Tuning a nanobody against a nematode acetyltransferase

The target is glucosamine-phosphate N-acetyltransferase from a Rhabditida nematode. Its site lies mostly near the N-terminus, where a short helix and flanking loops place acidic side chains beside hydrophobic ones, with a later helix end nearby.

Target sequence: MPVSLFDEILLPINIKAPEGFCLRALRDNDFGYLELLKQLTSVGHVTKNDFEQRFLSMKKANSYYVVVLEHIQTAKIVGAATLVIEFKFIHGAGSRGRVEDVVVDESMRGQKLGVLLNRVLVDMAKTIGVYKLSLECKTELKPFYNKFGYSENLHFMVQRFDEPQSVLLD

Starting nanobody: QVQLQESGGGLVQPGGSLRLSCIASGRTESISSMGWFRQVPGKERTFVSGIDLSYGRTYYVNSVKGRFTISRDRAKNTVYLQMNSLKPEDTAVYYCAATPEGSGVYYWGQGTQVTVSS

Folding the sequences together gives this model.
């Protein structure tokens, strides 16, 4: 039996996927999620065993909420978004949420699936009980995210450690 | 194929306590989580608290954290909601919910009324 990443009681009861789609938690046999992620960024070489081990780690941590949209007719994962919960000491030992890895299959664009996923994550964050929910986005996407209650506030600073490095002795 | 029966509702004064119970029967072996939702007339049903039956992880909406405690008795297929420091805004019909493994479908009880007033 497939195992869900998180307790699906946390999924909103008042936000429905469009006809032909199933909104659910990522399962431990959803290897097609890797194919979808390739449309967002570099995935690299991830074996089924790598997927399964990472899935178990995320489930044990209980801070990773990967929500997927399955296209029922094809059984393909065609949308996904991740809510990460970070425990804090500030705000009365509160929690903050972060949205990452929002992606919709190119073939499914124009059906407002990205809007659906964002509304789902905002609802889940409220249910889990965060003091704020944040994300990073390109400037042109600010109006899109404003629809869900986000406001621009701070700058995102990044340092990359996954770039190739020069061989100093050569 | 899962039946849920709530009990323990009633009338209580502000600051009081109630303990809700939900007994699951039928084909319960596939239930992955149970929890509580509440509904005020004219409004949508909203999440209150839940428990993962595999790992025992609990969840609470912010407005009840520190006041409500969800717990379970595996032997009796029963989930409890201990409600302390009750406020008038907690007045609602409380529904037990159960979620089967690998499904987003909820099973619902018939509801039990909780009224908090002087």
């Amino acid at each position: 039996m497939p195992v869900s990443l998180f307790d699906e009681i946390l999924l909103p009861i008042n936000i429905k996927a469009p006809e032909g789609f199933c909104l659910r938690a990522l399962r431990d046999n959803d290897f097609g999620y890797l194919e979808l992620l390739k449309q967002l960024t570099s995935v690299g070489h991830v074996t089924k065993n790598d997927f399964e081990q990472r899935f178990l780690s995320m489930k044990k941590a209980n801070s990773y909420y990967v929500v997927v949209l399955e296209h029922i007719q094809t059984a393909k994962i065609v949308g996904a978004a991740t809510l990460v919960i970070e425990f804090k000491f500030i705000h009365g030992a509160g929690s903050r949420g972060r949205v990452e890895d929002v992606v919709v299959d190119e073939s499914m664009r124009g059906q407002k699936l990205g809007v659906l996923l964002n509304r789902v994550l905002v609802d889940m964050a409220k249910t889990i009980g965060v003091y704020k929910l944040s994300l990073e986005c390109k400037t042109e996407l600010k109006p899109f995210y404003n629809k869900f209650g986000y406001s621009e506030n701070l700058h995102f600073m990044v340092q990359r450690f996954d770039e190739p490095q020069s061989v100093l002795l050569d | 194929q899962v039946q849920l029966q709530e009990s323990g509702g009633g009338l209580v004064q502000p600051g009081g306590s109630l303990r809700l119970s939900c007994i699951a029967s039928g084909r319960t072996e596939s239930i992955s989580s149970m929890g509580w939702f509440r509904q005020v007339p004219g409004k949508e049903r909203t999440f209150v608290s839940g428990i993962d039956l595999s790992y025992g992880r609990t969840y609470y909406v912010n407005s009840v954290k520190g006041r409500f405690t969800i717990s379970r008795d595996r032997a009796k297929n029963t989930v409890y909601l201990q409600m302390n420091s009750l406020k008038p805004e907690d007045t609602a019909v409380y529904y037990c919910a159960a979620t089967p493994e690998g499904s987003g479908v909820y099973y619902w009880g018939q509801g039990t009324q909780v009224t908090v007033s002087s």

All structures and binding outcomes here are computed, not measured. Numbering is sequential along each chain, not an antibody scheme. Each variant is compared with the template, the best design so far. Substitutions are always in the binder.

G35D+G102S is predicted to bind worse. In the template, G35 in CDR1 grazes target I9, and the backbone of G102 in CDR3 hydrogen-bonds to target R27. The variant has no reliable pose. A carboxylate beside isoleucine may be costly, though either substitution could be responsible.

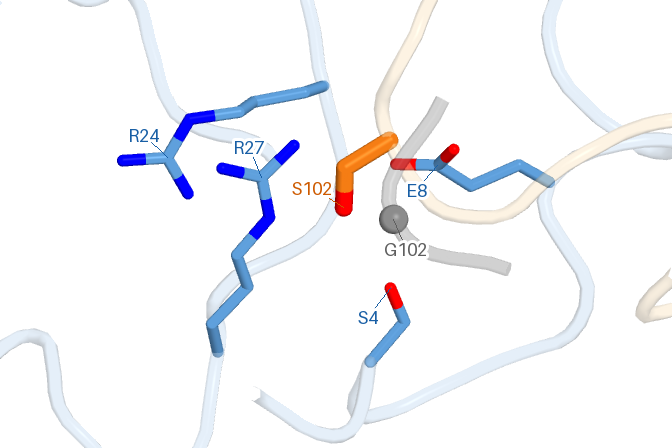
G102S, laid onto the template's pose near target S4, E8, R24 and R27, with the old side chain gray, the new one orange and target residues blue. Each close-up shows one of several predicted models, with close polar atoms joined by dashes; a bond that most other predictions lack is treated as absent in the text.

The calculation disfavors E101M+G102W. These CDR3 positions originally hydrogen-bond to the backbone of target S4 and to target R27. With hydrophobic side chains at both, the binder finds no clear placement, perhaps because this polar patch suits them poorly.

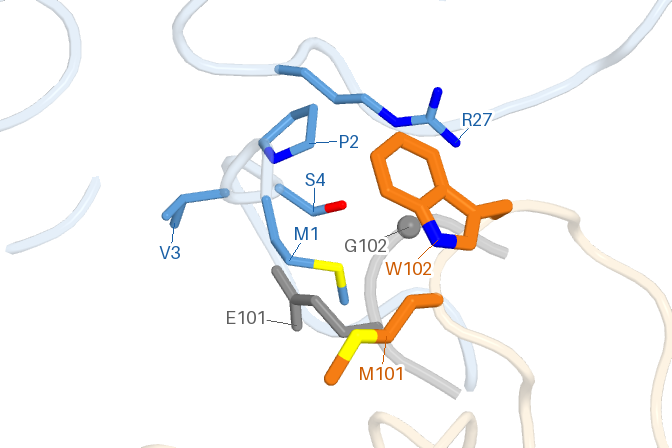
E101M+G102W beside target M1, P2, V3, S4 and R27.

S33A+G104P is predicted to bind better and becomes the template. In CDR1, S33 hydrogen-bonds to target D7, whereas A33 packs against target D7 and I9. In CDR3, G104 skims target E8, and P104 also brushes target L11 and L23. Binder D52 now meets target D7, while binder F47, Y55 and Y59 lose some packing. A snug methyl group or a stiffer loop could explain the gain.

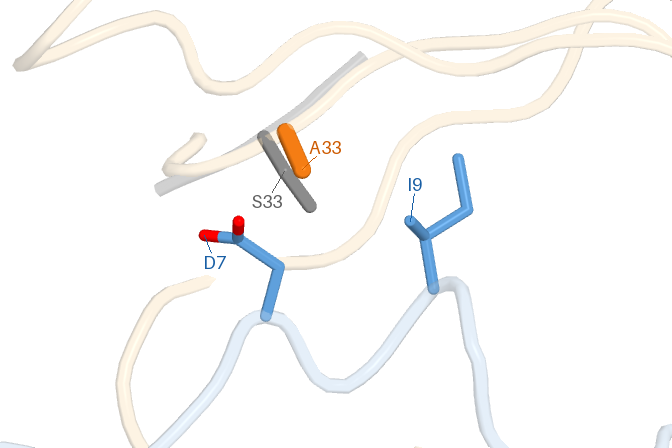
S33A beside target D7 and I9.

E101Y is predicted to bind far worse. The glutamate's hydrogen bond to the backbone of target S4 goes, along with any dependable pose. This lone substitution suggests that a carboxylate fits the target's N-terminal stretch much better than an aromatic ring.

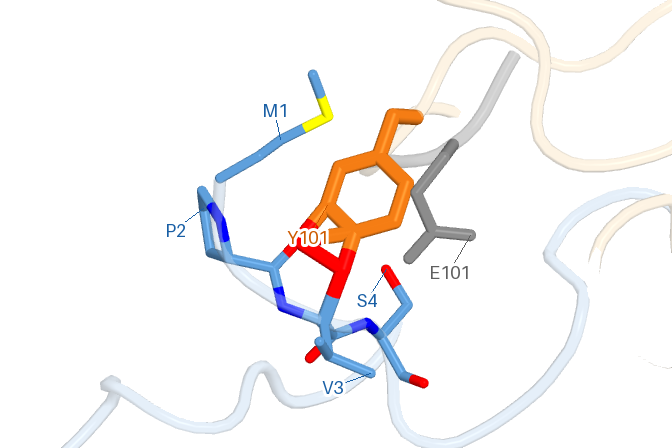
E101Y beside target M1, P2, V3 and S4.

Y55W+Y59N, both in CDR2, is strongly disfavored by the calculation. Y55 has no steady contact in this template, but Y59 hydrogen-bonds to target D7 and packs against target L10. The variant's placement is uncertain. Asparagine may be too short to do both jobs.

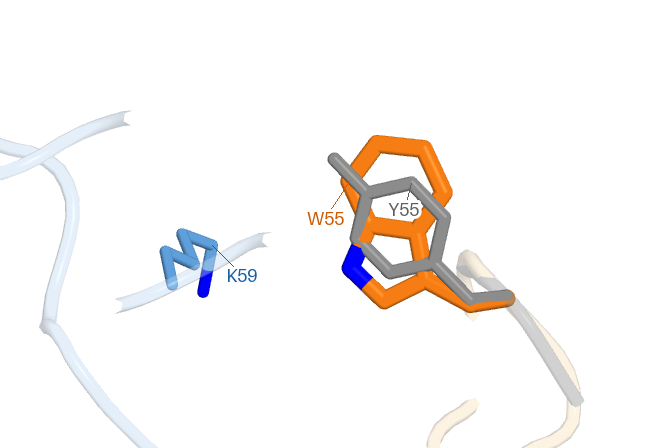
Y55W, laid onto the template's pose near target K59.

For A33W+R57V, predicted binding is much worse. A33 sits against target D7 and I9, and R57 in CDR2 lies along target N62 and hydrogen-bonds to it. No convincing pose remains. Tryptophan may crowd the first spot, and valine has no side-chain donor for the second.

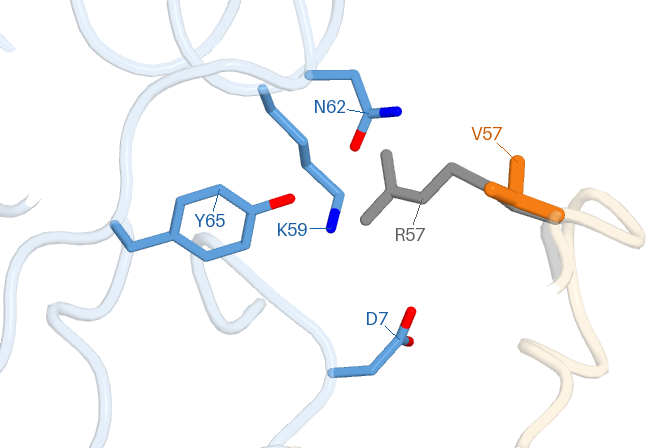
R57V, laid onto the template's pose near target D7, K59, N62 and Y65.

The calculation favors D52N, which is carried forward. D52 in CDR2 presses a negative charge against target D7, also negative. Asparagine keeps the packing and adds a hydrogen bond to that residue, and binder Y59 packs against it again. An amide of similar size appears to turn repulsion into attraction.

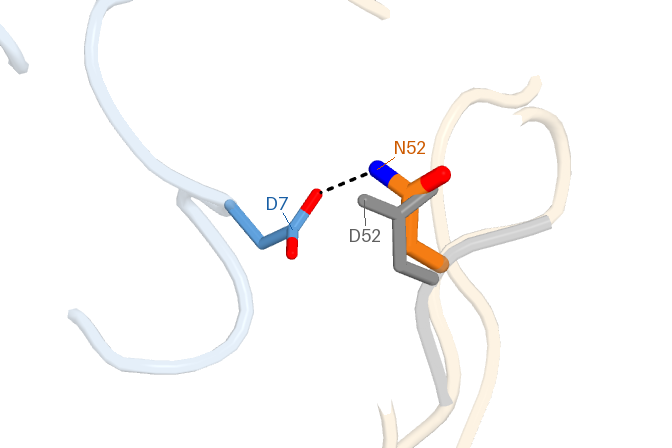
D52N beside target D7.

G35L+Y55R is predicted to bind much worse. G35 only just reaches target I9, as Y55 does target K59, and the variant has no trustworthy pose. Position 35 may lack room for a side chain, or arginine may be repelled by the lysine.

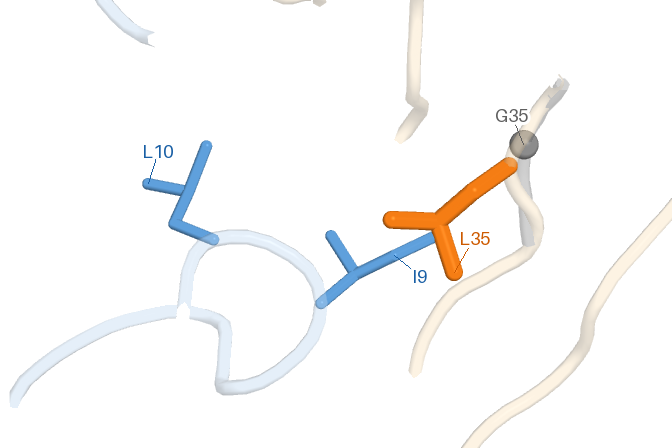
G35L, laid onto the template's pose near target I9 and L10.

S103D+Y106K in CDR3 is predicted to bind better, giving a new template. D103 keeps serine's backbone hydrogen bond to target E8. K106, like the tyrosine, hydrogen-bonds to the backbone of target E8 and L11 and packs against target I9 and I13, but drops the bond to I9 and the packing on E8. Binder G102 gains a backbone bond to target S4, while binder N62 loses its bond to target G129. Lysine's charge may suit this acidic stretch, but neither substitution is tested alone.

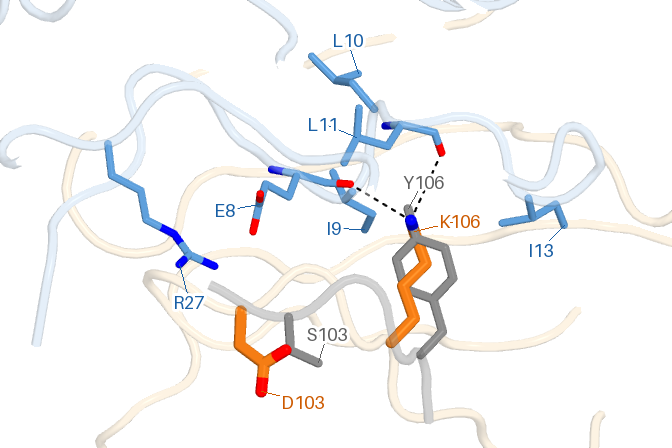
S103D+Y106K beside target E8, I9, L10, L11, I13 and R27.

N52D+G102D is heavily disfavored by the calculation. D52 trades the hydrogen bond to target D7 for the earlier like-charge contact. D102 rests against target M1, without glycine's backbone bonds to target S4 and R27, and binder E101 also lets go of target S4. Both changes plausibly contribute.

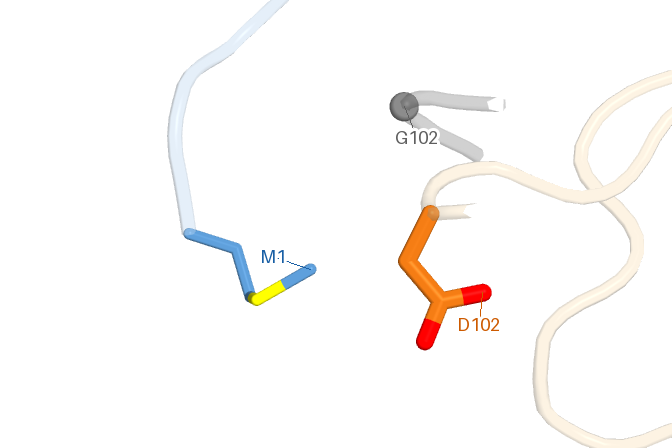
G102D beside target M1, with the old binder laid onto the new pose.

E29F+Y55T is favored by the calculation and becomes the template. Neither position, in CDR1 and CDR2 respectively, touches the target steadily before or after. Binder N62 regains its bond to the backbone of target G129, and binder G102 loses its bond to target S4. The contacts do not explain the improvement.

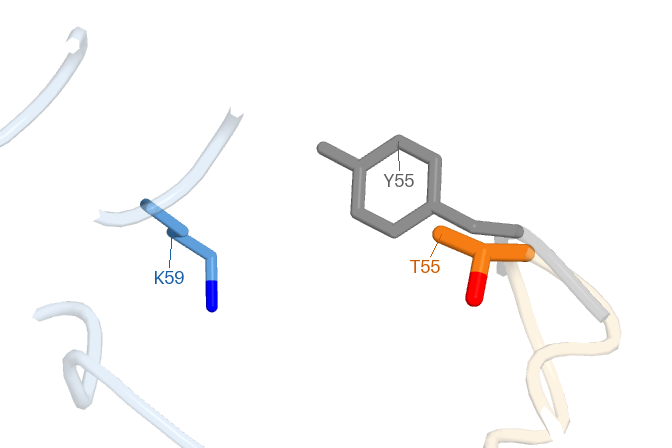
Y55T near target K59.

Y59H+A97W is predicted to bind far worse. Y59 hydrogen-bonds to target D7 and packs against target D7 and L10, while A97 in CDR3 lightly touches target I9. The variant's pose is unresolved. Histidine may fall short, or tryptophan may overfill the space.

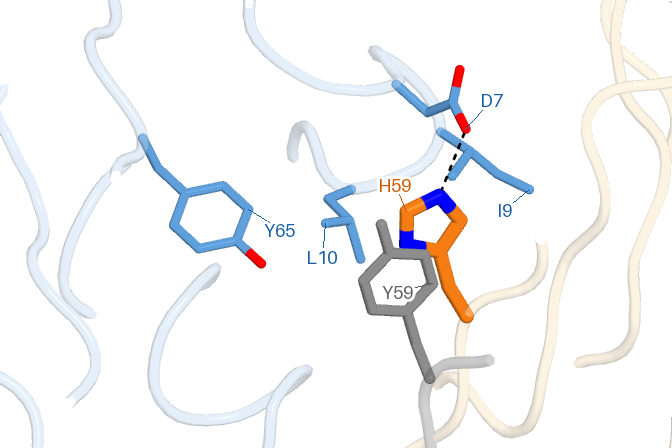
Y59H beside target D7, I9, L10 and Y65.

With Y59F+G102S, predicted binding is also far worse. F59 still packs against target L10 but loses both the hydrogen bond and the packing with target D7. S102 keeps the backbone bond to target R27 and adds one to the backbone of target P2, and binder E101 gains a backbone bond to target S4. The missing tyrosine hydroxyl is a likely cause, although G102S also appears in an earlier disfavored pair.

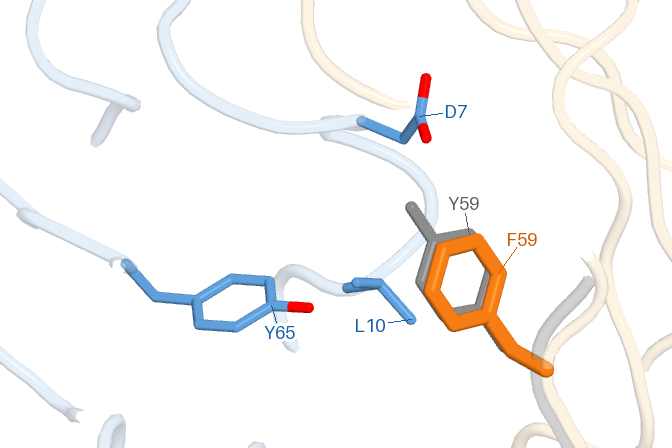
Y59F beside target D7, L10 and Y65.

The calculation strongly disfavors Y59R+A97K. Long, positive side chains replace the tyrosine spanning target D7 and L10 and the alanine near target I9, leaving no reliable pose. Arginine could in principle pair with the aspartate, but charges may sit badly against the hydrophobic neighbors.

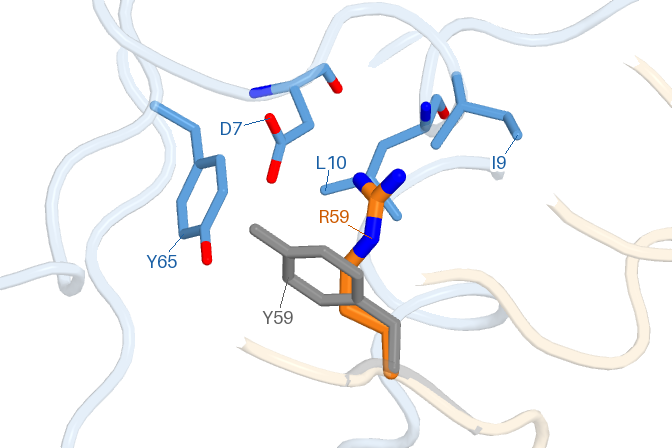
Y59R, laid onto the template's pose near target D7, I9, L10 and Y65.

A33L+Y59Q is predicted to bind much worse. The template's contacts from these positions to target D7, I9 and L10 give way to an uncertain placement. Leucine may be too large where alanine fits, and glutamine lacks tyrosine's flat packing surface.

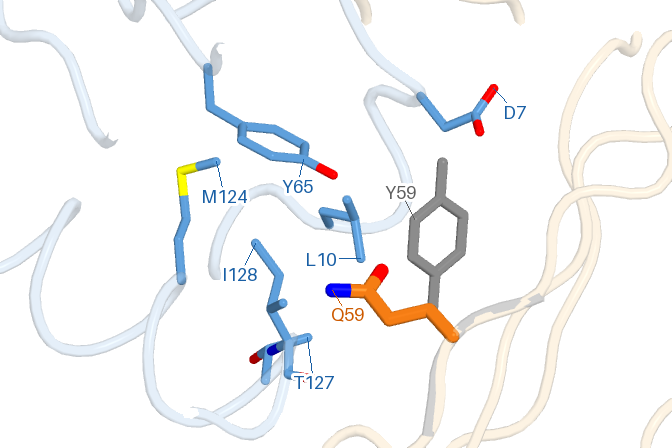
Y59Q, laid onto the template's pose near target D7, L10, Y65, T127 and I128.

Predicted binding is far worse for N52H+T99M. N52 hydrogen-bonds to target D7, and T99 in CDR3 packs against target I9. The variant settles into no clear pose, possibly because both replacements need more room.

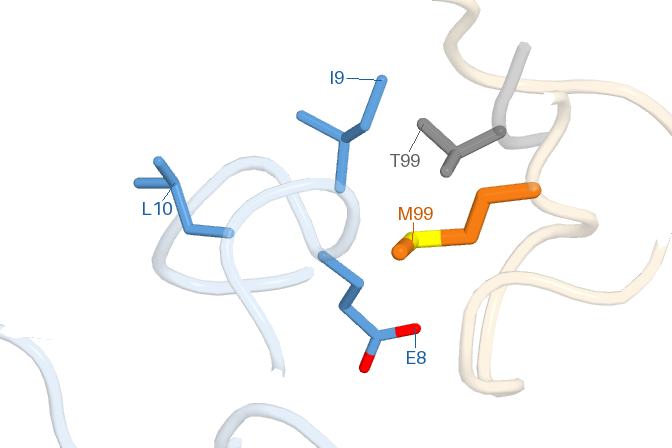
T99M beside target E8, I9 and L10.

A97W+K106Y is strongly disfavored by the calculation. A97 grazes target I9, and K106 bonds to the backbone of target E8 and L11 while packing against target I9 and I13. The variant has no dependable pose. Earlier templates dock with Y106, so the tryptophan is the likelier disruption.

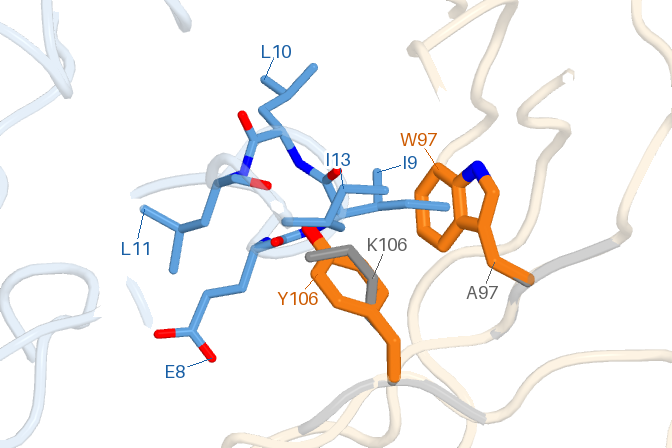
A97W+K106Y, laid onto the template's pose near target E8, I9, L10, L11 and I13.

The best design carries E29F+S33A+D52N+Y55T+S103D+G104P+Y106K. It is predicted to bind far better than the start, with a confidently modelled interface.

Final sequence: QVQLQESGGGLVQPGGSLRLSCIASGRTFSISAMGWFRQVPGKERTFVSGINLSTGRTYYVNSVKGRFTISRDRAKNTVYLQMNSLKPEDTAVYYCAATPEGDPVKYWGQGTQVTVSS

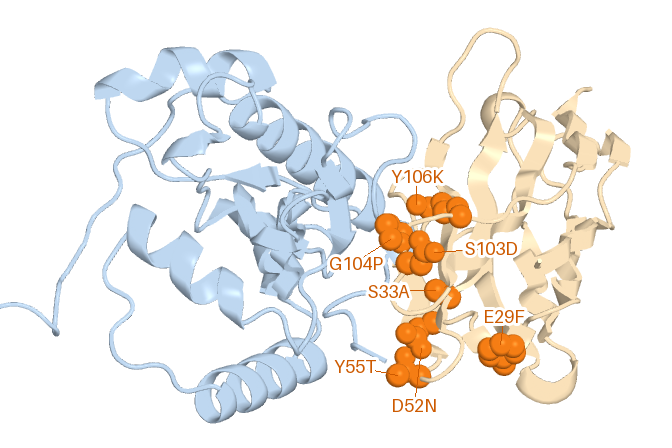
The final complex, with the target pale blue, the binder pale orange and side chains that differ from the start as orange spheres.

The predictions favor neutral hydrogen-bond donors around target D7: asparagine at binder position 52 and tyrosine at 59, whose ring also covers target L10. They favor keeping binder A33, G35, A97 and T99 compact near target I9, with framework F37, R45 and W108 packing against target I13. In CDR3, the favored design has E101 and G102 holding target S4 and R27, and K106 bonding to the helix-end backbone. Around the edge, binder R57 reaches target N62 and Y65, binder E44 meets target N14, and binder N62 and K65 bond to the backbone of target G129.

The clearest things to avoid, by these predictions, are a negative charge at binder position 52 and an aromatic ring at 101. Enlarging the small residues near target I9, or replacing binder Y59 or G102, is also consistently disfavored, though that evidence comes entirely from paired substitutions.